# Shaping a helical minibinder against HypC

A phenylalanine sits on a strand of bacterial HypC, the [NiFe] hydrogenase metallocenter assembly protein, offering its aromatic ring to a binder. Here that binder was a 71-residue design with three helices. All structures and binding outcomes below were computed, and none was measured.

Target: MCLAIPGELVELVEKHGLRFGKVRFAGVSREVCMEYQPQAQIGDFVLVHVGFAISTIDREEAAKAWEVLEALGQTEELRDGLEER

Starting binder: NNKKKLTEEEKKEIFDEFMKITEGDPEEWEESLDELEEKAKKMDDDRREVVEDLLDIVRENIELQKKILKQ

Structure prediction before any mutation:
Amino acid sequence: MCLAIPGELVELVEKHGLRFGKVRFAGVSREVCMEYQPQAQIGDFVLVHVGFAISTIDREEAAKAWEVLEALGQTEELRDGLEER
Amino acid sequence: NNKKKLTEEEKKEIFDEFMKITEGDPEEWEESLDELEEKAKKMDDDRREVVEDLLDIVRENIELQKKILKQ
Repeated sequence: MCLAIPGELVELVEKHGLRFGKVRFAGVSREVCMEYQPQAQIGDFVLVHVGFAISTIDREEAAKAWEVLEALGQTEELRDGLEER
Repeated sequence: NNKKKLTEEEKKEIFDEFMKITEGDPEEWEESLDELEEKAKKMDDDRREVVEDLLDIVRENIELQKKILKQ
């Protein structure tokens, strides 16, 4: 219910009978539990809620989700800068 | 013995614990994860390994989220 970060699933690995995936968030990758998205495949995009992939989305949806995140996390500073430009 | 893998019900219980924590107040996440880590020390080996792996994952994801949103 909180913020979800979009990323691209780039690797899948199994540990202890659980599916984990390496998810690339822009230029940084982190391992994520994939048990809620059993159909996700490498190349898919997912929404990640603090270590768990909770939804599978397409590239366009992921790009829009990133735009929302940038607005929430960076827009306050960016808005001030944009007006000066 | 059903091997060293958790049942689907056991996995759901573990996942639900993490979701309850991260659905709550972000200011309380670190303390709640620390409490779960202490609880994990009393679990059997198979359950403890899964919980400890998820703790590492969640903590690293919290740090990433901080970087993405706060510079």

That phenylalanine is target F52. Each round mutated the running best, initially the starting binder, and mutations were kept only if the prediction improved.

## Round 1

Helix 3 received D to L at position 53 and L to A at position 54. The aspartate had hydrogen-bonded to target H16, while the leucine lay against target F20, C33 and F52. The pair came out behind in the prediction. Binder L53 reached target F20, but A54 held no steady contact, suggesting a poor trade for the lost bond and packing.

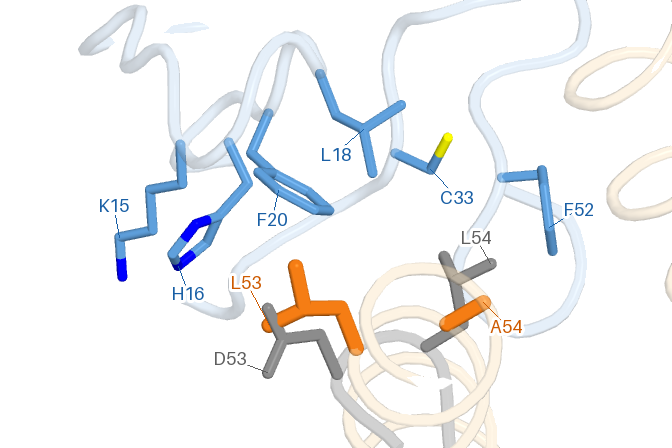
D to L at position 53 and L to A at position 54 near target H16, F20 and F52, with old side chains gray, new ones orange and target residues blue. The close-ups each come from a single predicted structure, whose polar contacts are dashed; the text goes by what most predictions agree on, which may be fewer bonds.

## Round 2

Next came E to R at position 49 and E to M at position 60, also on helix 3. The first glutamate had hydrogen-bonded to target H16, and the second grazed target R30. The modelled interaction got weaker. Arginine still touched H16 but lacked the bond, a possible cost, and methionine remained peripheral.

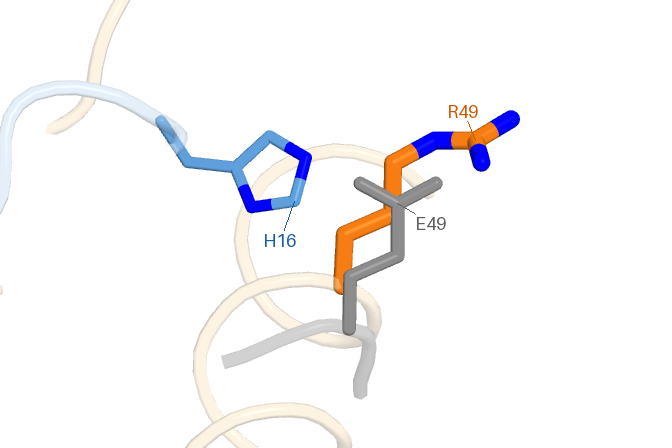
E to R at position 49 beside target H16.

## Round 3

K to G at position 42, away from the interface on helix 2, accompanied V to I at position 58, which had brushed target V50 and F52. The modelled interface deteriorated. Isoleucine settled against target V50, G51 and F52, while binder L54 lost F52. Crowding or glycine's low helix propensity could explain this.

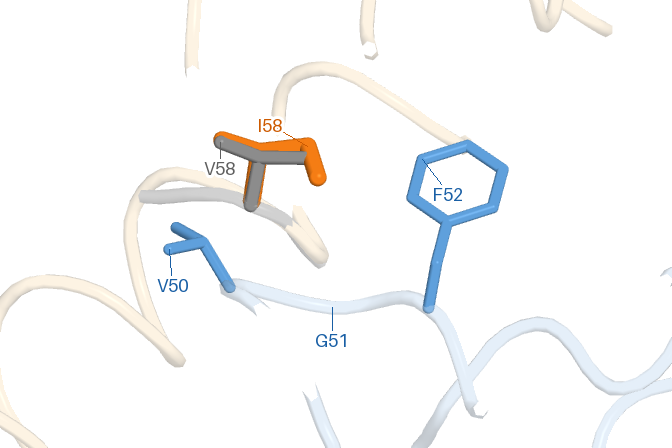
V to I at position 58 beside target V50, G51 and F52.

## Round 4

Helix 1 took K to M at position 11 and T to Q at position 22. Lysine had rested on target L18; threonine had touched target H49 and V50, hydrogen-bonding to the histidine. The variant was far less likely to bind, by the model. Methionine kept L18, but glutamine bonded to the target V50 backbone instead of H49, perhaps being too long for the original arrangement.

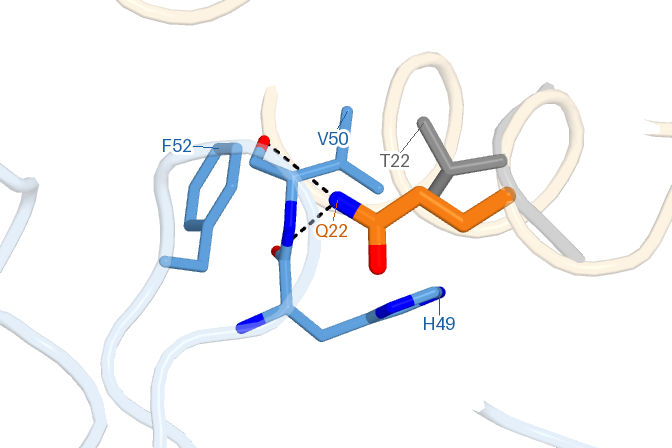
T to Q at position 22 near target H49, V50 and F52.

## Round 5

This round combined K to I at position 5, F to Y at position 18, V to K at position 58 and E to W at position 60. Binder K5 lay free in a loop, F18 leaned on target F52, and the other two skimmed target V50, F52 and R30. The set was predicted to be severely damaging, and no reliable binding arrangement emerged. Lysine's charge beside a hydrophobic patch was one plausible cause.

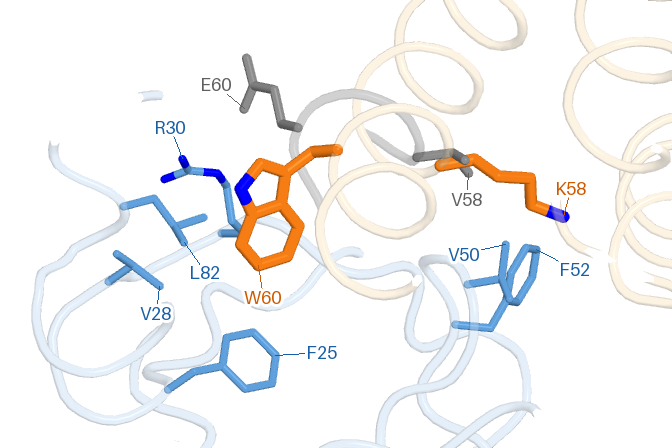
E to W at position 60 and V to K at position 58 near target R30, V50 and F52.

## Round 6

The mutations were D to S at position 16, T to P at position 22, and L to M at positions 54 and 69. On the target, the aspartate had grazed Y36, the threonine bonded to H49, the first leucine covered F20, C33 and F52, and the second met L3. The modelled interaction weakened. Binder M54 kept its partners, but M69 left target L3 and P22 lost the bonds to H49. Proline may also have strained helix 1.

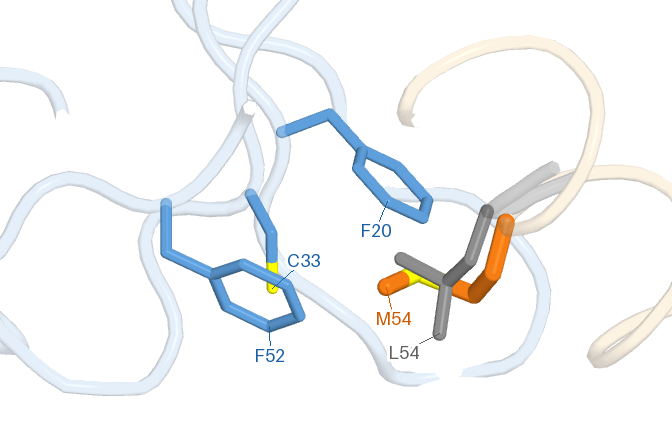
L to M at position 54 against target F20, C33 and F52.

## Round 7

M to V at position 19 came with N to K at position 61. Methionine had contacted target Y36, H49 and F52, and asparagine had hydrogen-bonded to the target backbone at E31 and G51. The pair fell far behind in the prediction, and the binder could not be placed with confidence. Lysine probably could not reproduce those short-range bonds, though shortening residue 19 may also have mattered.

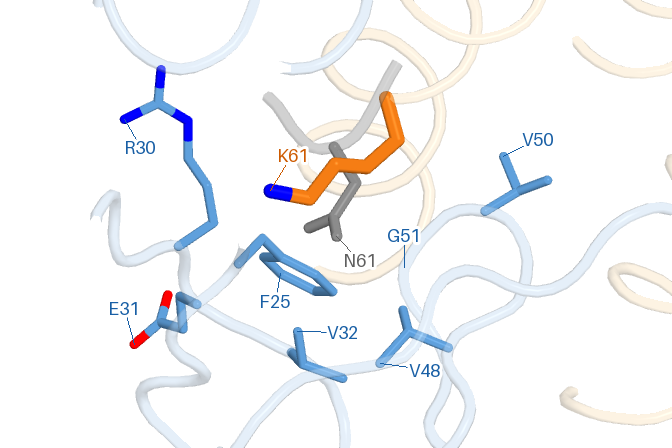
N to K at position 61 near target E31, V50 and G51.

## Round 8

This variant carried K to Y at position 5, T to I at position 22, V to M at position 50 and I to W at position 68. Lysine had no partner; on the target, threonine had met H49 and V50, valine H16 and L18, and isoleucine W66. By the model, binding became less likely. Tryptophan added target I5 and L69, but binder L64 lost target V28 and R30, so the larger ring may have shifted the helix end.

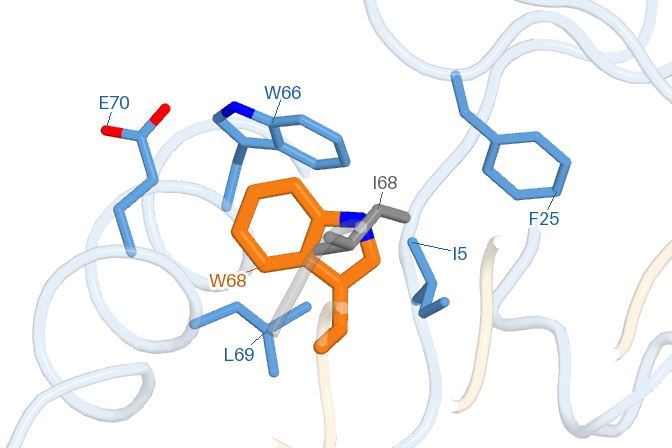
I to W at position 68 near target I5, W66 and L69.

## Round 9

Helix 3 received D to Y at position 53 and I to V at position 57. Aspartate had bonded to target H16, and isoleucine had touched target F20, E31 and G51. The modelled interface improved, making this the running best.

Tyrosine lay across target K15, H16, F20 and E31, hydrogen-bonding to K15 and E31, while valine kept only F20. A ring with a polar tip plausibly suited this mixed surface, although neither mutation was tested alone.

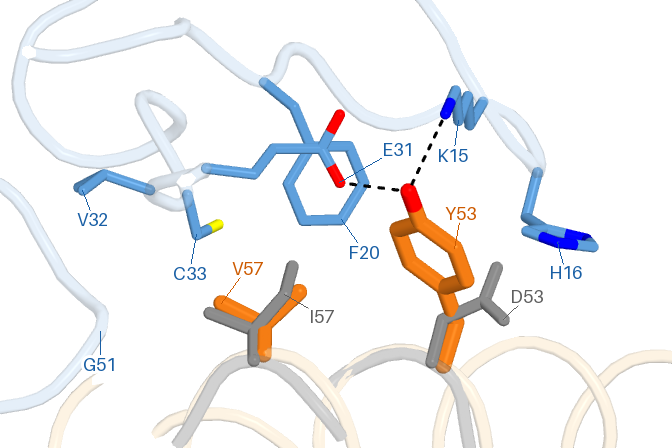
D to Y at position 53 and I to V at position 57 near target K15, H16, F20 and E31.

## Round 10

On that background came V to N at position 50 and L to T at position 69. Valine now only brushed target H16 and L18, while leucine sat on target L3. The pair was predicted to be damaging. Asparagine contacted L18, but threonine gave up L3, possibly loosening the end of helix 3.

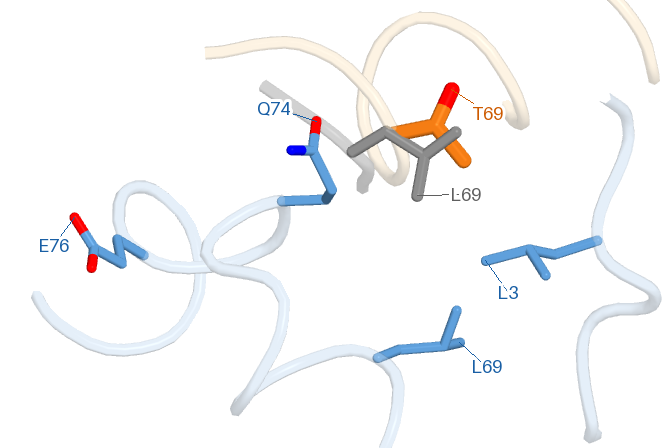
L to T at binder position 69 near target L3 and Q74.

## Round 11

The changes were K to E at position 11, E to H at position 23, V to Y at position 57 and L to S at position 69. Lysine had touched target L18 and bonded to the G17 backbone; glutamate had skimmed target C2 and H49; valine and leucine had met target F20 and L3, respectively. The modelled interaction got much weaker.

Tyrosine gained backbone bonds to target C33 and G51, but binder E11 approached the like charge of target E35, S69 made no lasting contact, and binder T22 lost target H49. Repulsion and lost packing probably outweighed the new bonds.

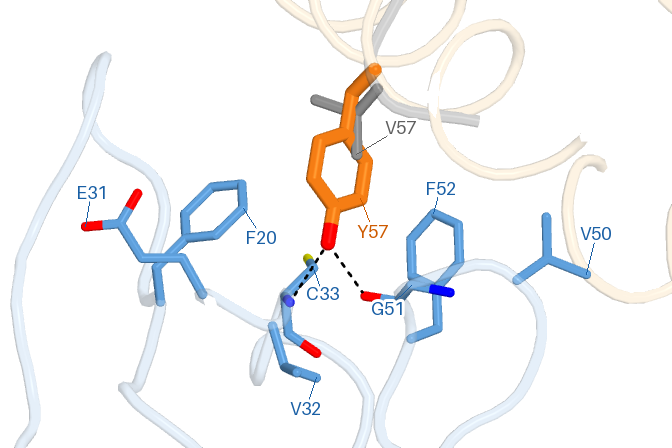
V to Y at position 57 near target F20, C33 and G51, with the old binder laid onto the new pose.

## Round 12

E to G at position 49 and V to Y at position 50 replaced residues lightly touching target H16 and, for valine, L18. The modelled interface deteriorated sharply. Tyrosine engaged both and bonded to the H16 backbone, so the contacts did not explain the result. Glycine may have destabilized helix 3.

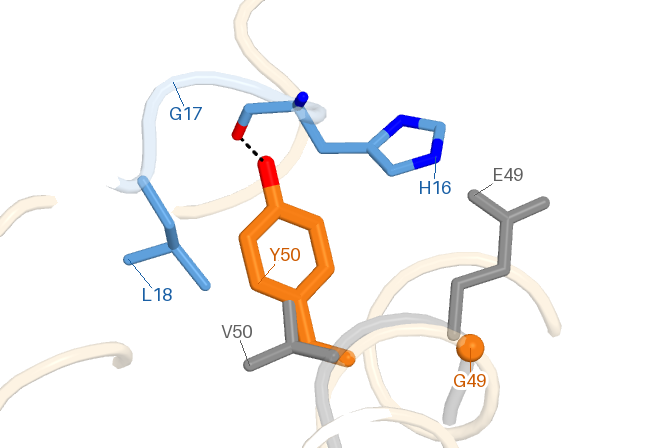
E to G at position 49 and V to Y at position 50 near target H16, G17 and L18.

## Round 13

F to Y at position 18 was paired with L to G at position 69, whose partners had been target F52 and L3, respectively. The variant came out behind in the prediction. Tyrosine retained F52, but glycine lost L3 and binder I68 left target W66, pointing tentatively to the helix end.

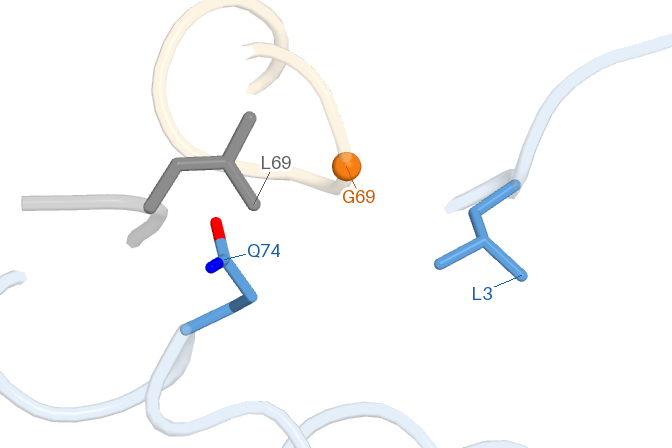
L to G at position 69 near target L3 and Q74, with the old binder laid onto the new pose.

## Round 14

This round brought F to W at position 15, F to K at position 18, Y to R at position 53 and L to M at position 54. Both phenylalanines had contacted target F52, while tyrosine and leucine shared target F20, among other partners. Binding became far less likely, by the model, and no dependable complex was found. Replacing two interface rings with positive charges may have been responsible.

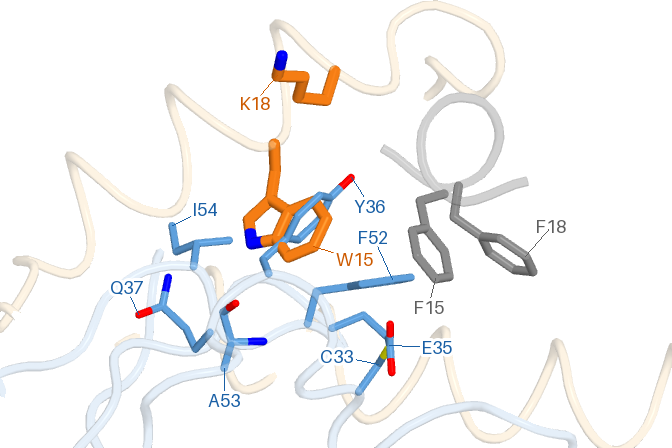
F to W at position 15 and F to K at position 18 near target Y36 and F52, with the variant laid onto the earlier pose.

## Round 15

N to P at position 2, in a free loop, joined F to V at position 15, T to V at position 22 and E to Q at position 23. On the target, phenylalanine had spanned L18, C33, E35, Y36 and F52, threonine had engaged H49 and V50, and glutamate had grazed C2 and H49. The set was predicted to be advantageous and became the running best.

Binder V15 kept every partner except C33, and binder D16 gained a hydrogen bond to target Y36. Binder V22 made a backbone bond with target H49 and added F52. Compact hydrophobic residues may have seated helix 1 better, but no single mutation was isolated.

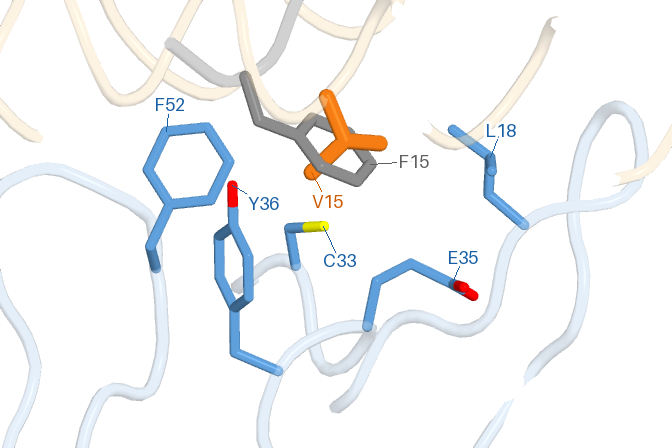
F to V at position 15 near target L18, Y36 and F52.

## Round 16

D to P at position 25 altered a loop residue without steady contacts, and K to A at position 67 removed a positive charge near target R30. The pair was predicted to be tolerated, with essentially no change, and was not kept. Alanine touched target E77; the apparent repulsion may have cost little.

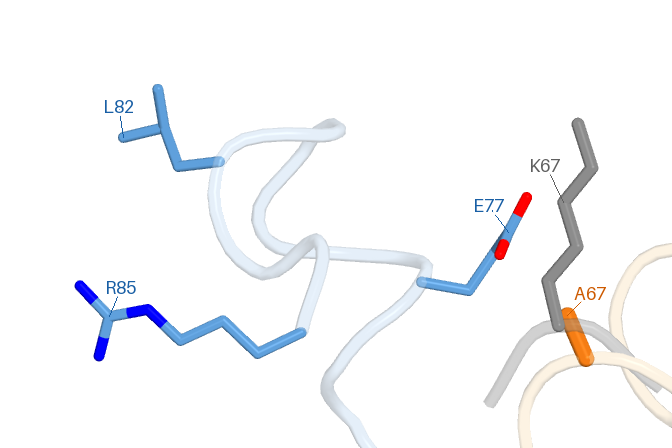
K to A at position 67 near target E77, L82 and R85.

## The resulting design

The overall best combined the mutations of rounds 9 and 15 and came out far ahead of the start in the prediction, with a confidently modelled interface.

Final binder: NPKKKLTEEEKKEIVDEFMKIVQGDPEEWEESLDELEEKAKKMDDDRREVVEYLLDVVRENIELQKKILKQ

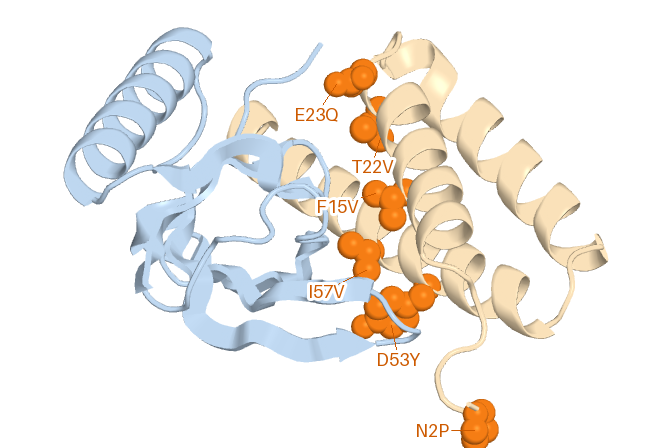
The final complex, with the target pale blue, the binder pale orange and side chains differing from the start as orange spheres.

## What HypC wants from a binder

The predictions favored hydrophobic cover for target F52, supplied by binder V15, F18, M19, V22 and V58. Around target F20, they favored binder tyrosine at 53, leucine at 54 and a compact valine at 57. The best design also kept hydrogen bonds from binder K11 and N61 to the target backbone, plus hydrophobic contacts from binder W29, L64 and I68.

Changes to avoid, inferred from combined mutations, included positive charges facing target F52, a negative charge near target E35, and glycine or proline introduced into helices. Every variant replacing binder L69 also fell behind in the prediction. Bulkier residues often added contacts without improving the modelled interface, so check what their neighbors lose.